Tuning a nanobody against a bacterial bacilliredoxin

Target, a BrxA/BrxB family bacilliredoxin: MSMSFNQYMRDSIQPMRDDLTSIGFQELMTPEEVEATLPTAKGTALVVVNSVCGCAAGQCRPGVAQALQNEIAPDHLFTVFAGQEKEATAKAREYFAPYPPSSPSIALMKDGELVHFIERHSVENRSAAEIAAELKEVFDRFCK

Starting nanobody: EVQLVESGGGLVQAGGSLRLSCVASGIDVAKFLFAWYRQPPGNERDWVATIDYRGTAYADSVKGRFTVSRDNAKNTLYLQMNSLEPEDTATYYCWDYDGDIWGQGTLVTVSS

A model of the two together, with the target as the first chain:
Amino acid sequence: MSMSFNQYMRDSIQPMRDDLTSIGFQELMTPEEVEATLPTAKGTALVVVNSVCGCAAGQCRPGVAQALQNEIAPDHLFTVFAGQEKEATAKAREYFAPYPPSSPSIALMKDGELVHFIERHSVENRSAAEIAAELKEVFDRFCK
Amino acid sequence: EVQLVESGGGLVQAGGSLRLSCVASGIDVAKFLFAWYRQPPGNERDWVATIDYRGTAYADSVKGRFTVSRDNAKNTLYLQMNSLEPEDTATYYCWDYDGDIWGQGTLVTVSS
Repeated sequence: MSMSFNQYMRDSIQPMRDDLTSIGFQELMTPEEVEATLPTAKGTALVVVNSVCGCAAGQCRPGVAQALQNEIAPDHLFTVFAGQEKEATAKAREYFAPYPPSSPSIALMKDGELVHFIERHSVENRSAAEIAAELKEVFDRFCK
Repeated sequence: EVQLVESGGGLVQAGGSLRLSCVASGIDVAKFLFAWYRQPPGNERDWVATIDYRGTAYADSVKGRFTVSRDNAKNTLYLQMNSLEPEDTATYYCWDYDGDIWGQGTLVTVSS
């Protein structure tokens, strides 16, 4: 089989998935998994829309990792991967109204409802530490 | 809103060169993954090349002849195509991987 773009991308992005799964994120790979999980998860859920971009690598994922060292943290950690699991990502985004699609992005949900959202624009304009500070404040506020 | 606009296509003789441009708006070409695809007449779109912060990758059929690059100041991607062959005839598209946004395409015709 000749190498396709999809085969190349799957191999090259695995470390980006590992950055989140190694710290406890559950990947949602299909729209069915998303629909079964996000609206029905009790308590708080952090949902990261993962991305191949440099701002995800340098800012979003490290910022999330730092934020999760907070004493108060979300009950559940989920992620979808933009560009790779397109249908799962699109389904997850249905729960992030009124925000338009963007990646990377970070959602906090409580009992199936969005309570905080960080758009790509806000990620790419800040450091990992600044993102972590915002998330820790949001965790203290909503994850008690 | 992300928009991508390709230009630079045209008619060129075999062995010749062309440089295609893809001007991006609403997205930073320095930070995001972009790809060039091409669609030969009557055929499916084929992957040509990819560029992101880690570097570049190329389809075997264009390796050594095509070079993808970017100019961050102009927020523009380039595809330098050298040693063109009639089989390179296609409409060339740039593509934003994360957003699944395509440009309108630019036609390249390589005459024998």

The site on the target included a helical stretch carrying F5, Y8, M9 and S12, the S51 to C55 segment, a loop with A82 to Q84, and nearby K86, S103, R120 and E124. Both chains are numbered sequentially, so nanobody positions are not Kabat or IMGT numbers. Every structure and every effect on binding described here was computed, not measured. Each mutant was made from the best design so far, the baseline, and compared with it.

F32G, in the nanobody's CDR1, scored below the baseline. The phenylalanine had rested against target C53, C55 and R120, and with glycine the complex could not be modelled with confidence. Removing the ring probably left a hollow in the interface.

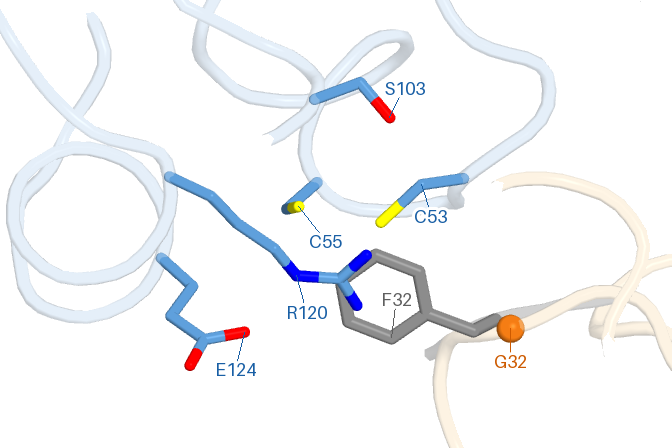
F32G near target C53, C55 and R120, with the old side chain in gray, the new one in orange and target residues in blue. The close-ups each come from a single predicted structure, whose polar contacts are dashed; the discussion ignores those that don't recur across predictions.

D28N with K31E, both in CDR1, was predicted to bind better and became the baseline. D28 had sat near the like-charged target E124, and neutral asparagine presumably eased that repulsion. Position 31 kept its backbone hydrogen bond to target G54, while its bond to the E124 backbone gave way to one with the C55 backbone. Nanobody D98 also gained a hydrogen bond to target S103. Neither replacement was tested alone, so the credit belongs to the pair.

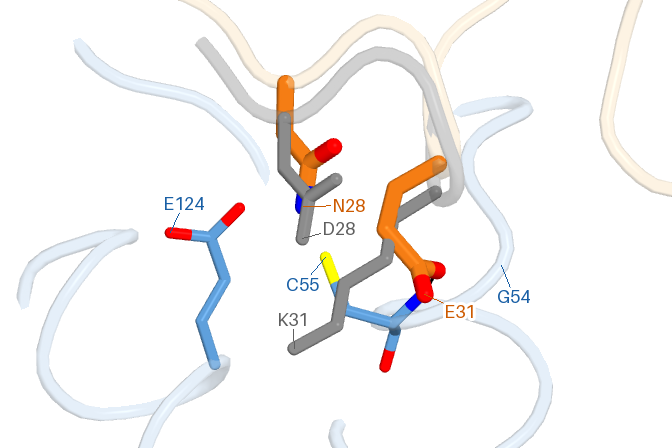
K31E and D28N with target G54, C55 and E124.

The predicted effect of F32L with D100Q was negative. Leucine still met target C53 and R120, while in CDR3 the salt bridge from D100 to target K86 became a neutral hydrogen bond. Either the smaller side chain or the lost charge could have been responsible.

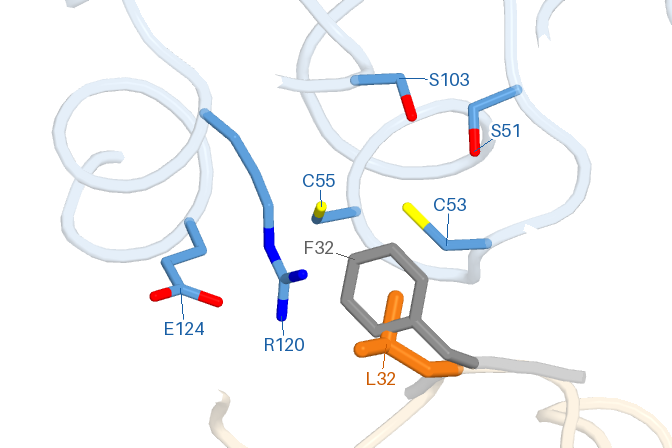
F32L beside target C53, C55 and R120.

G26F, in CDR1, scored level with the baseline, which stayed in place. The glycine backbone had hydrogen-bonded to target R120, whereas phenylalanine only grazed that residue, suggesting the bond mattered little.

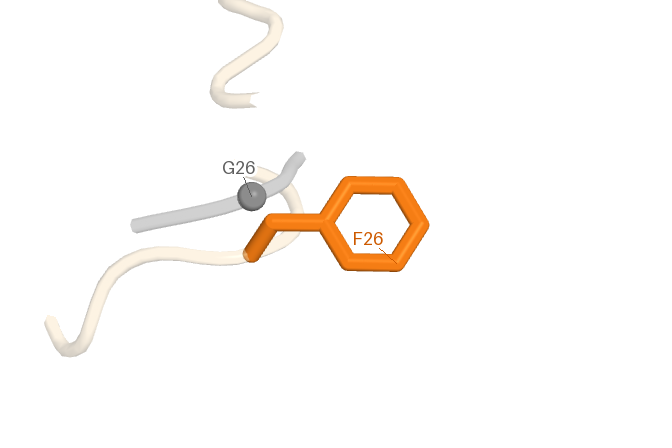
G26F, with no target residue close enough to be drawn.

I27Q with T50N underperformed badly in silico. In CDR1, glutamine turned a marginal contact with target R120 into a hydrogen bond, and in CDR2, position 50 shifted from target Y8 to F5. An amide may suit that aromatic patch poorly, or I27 may have supported its own loop. Either way, a new hydrogen bond did not guarantee a gain.

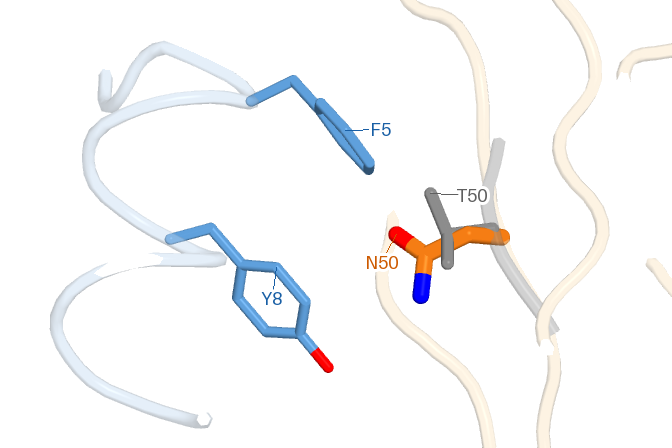
T50N beside target F5 and Y8.

Y53R, in CDR2, was predicted to bind worse. Tyrosine had covered target C53 and G54, but arginine kept only G54. A flat ring probably fits this surface better than a flexible, charged chain.

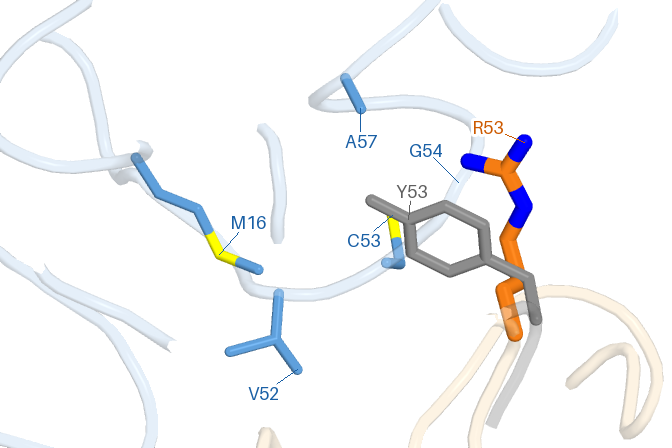
Y53R near target V52, C53 and G54.

D100F scored far below the baseline. Aspartate had formed the salt bridge with target K86, and phenylalanine left the model without a reliable binding arrangement. A bulky, uncharged ring seems a poor partner for that lysine.

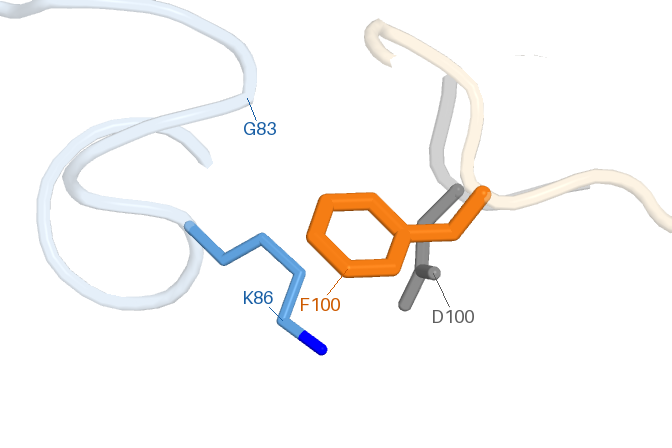
D100F with target G83 and K86.

D98E, in CDR3, outperformed the baseline in silico and was carried forward. Glutamate kept the hydrogen bonds to target S51 and S103, added one to the V52 backbone, and nestled against S51, V52 and A82. The extra methylene apparently let the same charge reach further. Elsewhere, nanobody Y53 gained contact with target A57, while nanobody Y97 lost target G83 and nanobody D60 lost target S2.

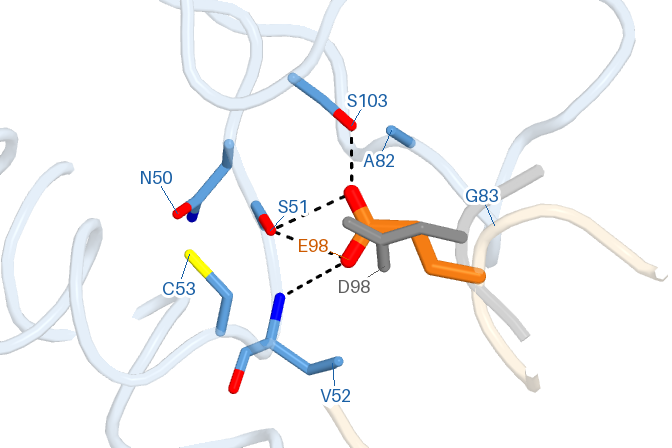
D98E among target S51, V52, A82 and S103.

A57K, in the nanobody's CDR2, made no appreciable predicted difference and was not kept. Lysine lay against target Y8 just as alanine had, so there seemed to be room for a longer side chain.

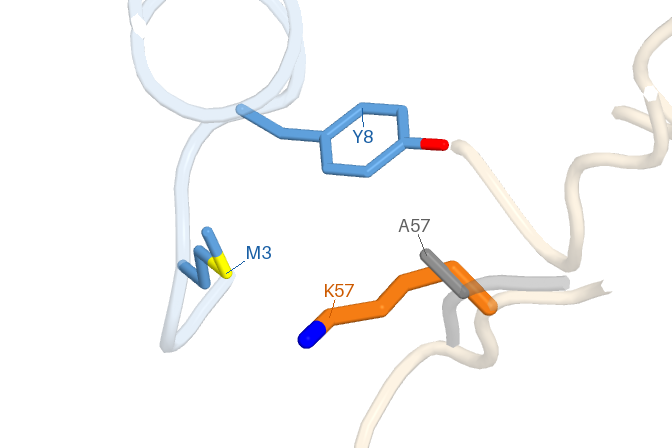
Nanobody A57K near target M3 and Y8.

For T50L with Y53M, the predicted effect was strongly negative. Leucine reached target F5 as well as Y8, but methionine held only G54, giving up target C53 and A57. Nanobody E98 also lost its packing against target V52. The loss of C53 echoed Y53R, although the leucine could have contributed too.

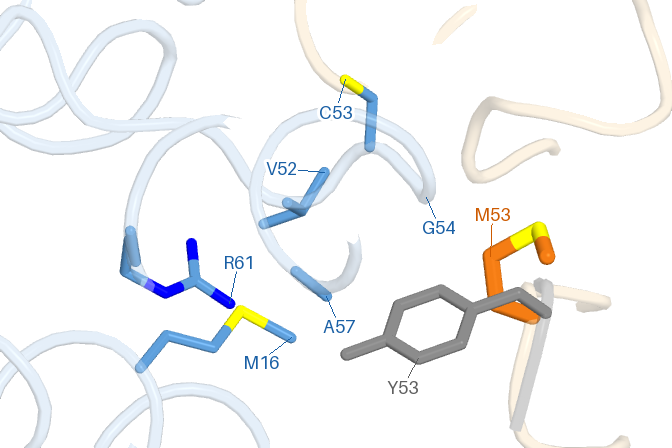
Y53M near target C53, G54 and A57.

R54K with E98R was predicted to bind much worse. R54, in CDR2, had hydrogen-bonded to the side chain and backbone of target S12, and E98 to target S51, V52 and S103. The mutant had no dependable modelled placement. Reversing the charge at 98 is a plausible cause, but lysine's shorter reach at 54 cannot be excluded.

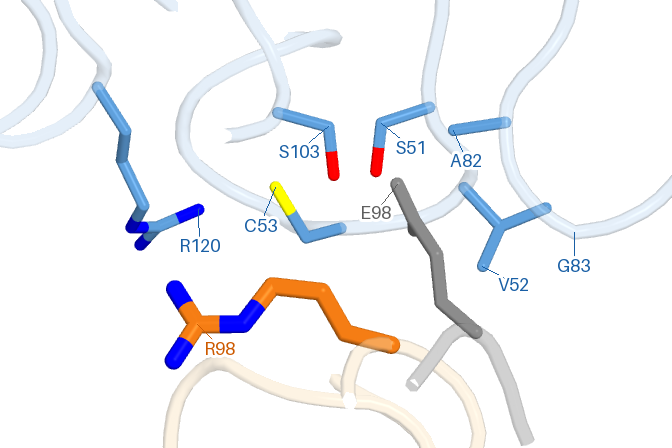
E98R among target S51, V52, A82 and S103.

L33V with Y97N also scored far below the baseline. In CDR1, position 33 traded target M9 for V52. In CDR3, asparagine kept a hydrogen bond to target Q84 but lost the tyrosine's packing with F5, M9, V52 and Q84, and nanobody E98 lost its hold on V52. Shrinking both side chains probably left this hydrophobic patch underfilled.

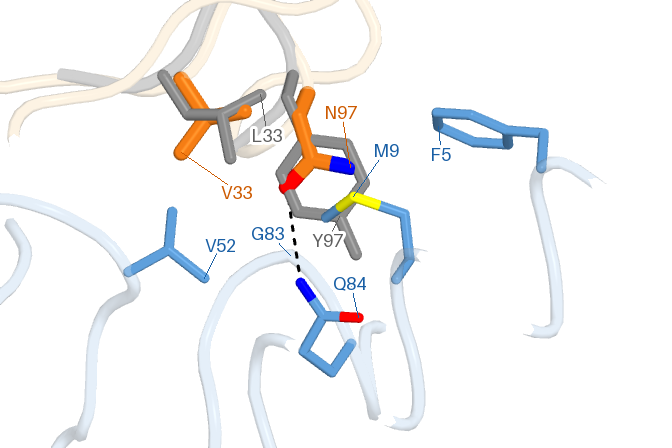
Y97N and L33V with target F5, M9, V52 and Q84.

The predicted effect of G26T was neutral, and the baseline was unchanged. Threonine only brushed target R120, as glycine did in this baseline, and nanobody D60 regained contact with target S2. Position 26 looked peripheral.

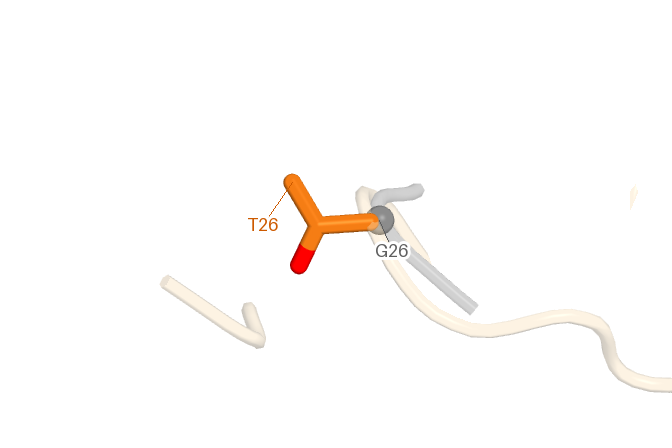
G26T, with no target residue near enough to show.

L33Y with R54Y underperformed by a wide margin in silico. L33 had leaned on target M9 and R54 had bonded to S12, and the mutant's position on the target was too uncertain to read contacts from. Crowding at 33 and lost hydrogen bonds at 54 are both possible explanations.

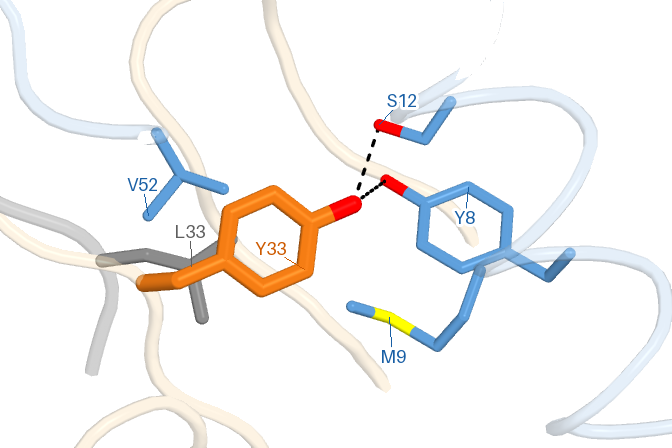
L33Y near target Y8, M9, S12 and V52.

A57L was predicted to bind better and became the baseline. Leucine, like alanine, contacted target Y8, and nanobody T50 gained contact with target F5. Since lysine had brought no benefit here, a branched hydrophobic side chain may suit the aromatic ring better than length alone, though the contacts do not settle this.

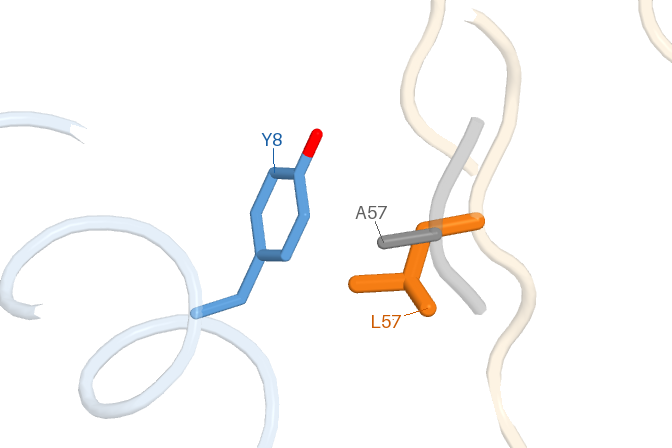
Nanobody A57L beside target Y8.

F32L with E98Q scored well below the baseline, a large drop. Leucine only skimmed target C53 and R120. Glutamine kept the hydrogen bonds to target S51 and S103 and the contact with A82, but lost the V52 backbone bond and the packing with S51 and V52. Nanobody T50 lost target F5, while nanobody L33 picked up V52. Both replacements loosened their contacts, so neither can take the blame alone.

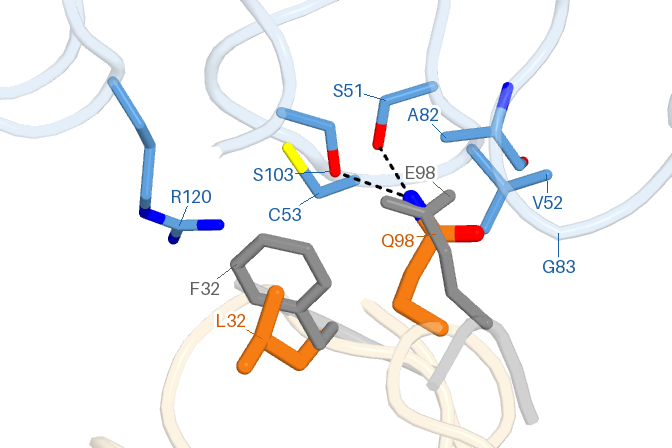
E98Q and F32L with target S51, V52, C53 and R120.

Y53G had a strongly negative predicted effect. Tyrosine had spanned target C53, G54 and A57, whereas glycine made no lasting contact. Together with the arginine and methionine mutants, this suggests that the ring's coverage of C53 mattered.

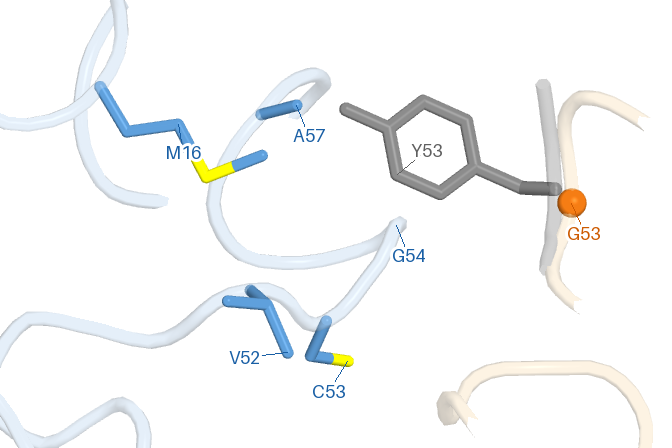
Y53G near target C53, G54 and A57.

The best design overall carried D28N, K31E, A57L and D98E. It was predicted to bind far better than the start, with moderate confidence in the modelled interface.

Final nanobody: EVQLVESGGGLVQAGGSLRLSCVASGINVAEFLFAWYRQPPGNERDWVATIDYRGTLYADSVKGRFTVSRDNAKNTLYLQMNSLEPEDTATYYCWDYEGDIWGQGTLVTVSS

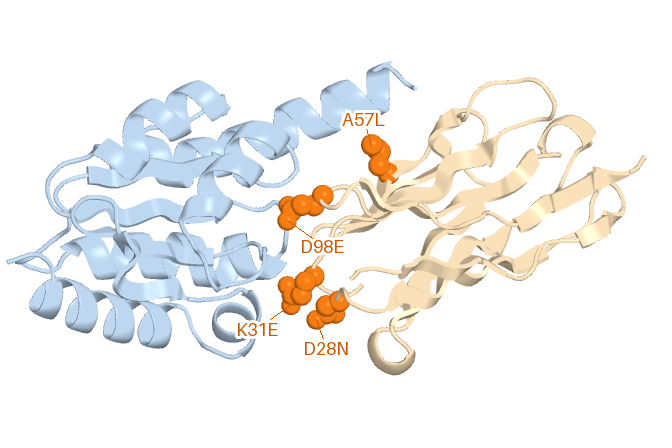
The final complex, with the target in pale blue, the nanobody in pale orange and the side chains that differ from the start as orange spheres.

For this target, the predictions favor aromatic side chains at nanobody positions 32 and 53, around target C53. They favor glutamate at 98, reaching target S51, V52 and S103, and aspartate at 100, opposite target K86. Along the target's F5, Y8 and M9 face, they favor hydrophobic cover, with leucine at 57 and probably L33 and Y97. Nanobody W47 and W95 also contacted target F5 but were never varied.

The case for keeping I27, L33, T50, R54 and Y97 rests only on paired replacements, as does the benefit of N28 and E31. Position 26 tolerated both replacements tried. The predictions argue against stripping the rings from 32 or 53 and against putting a bulky hydrophobe opposite K86. More tentatively, they disfavor removing the negative charge at 98 or leaving an acid at 28, next to target E124.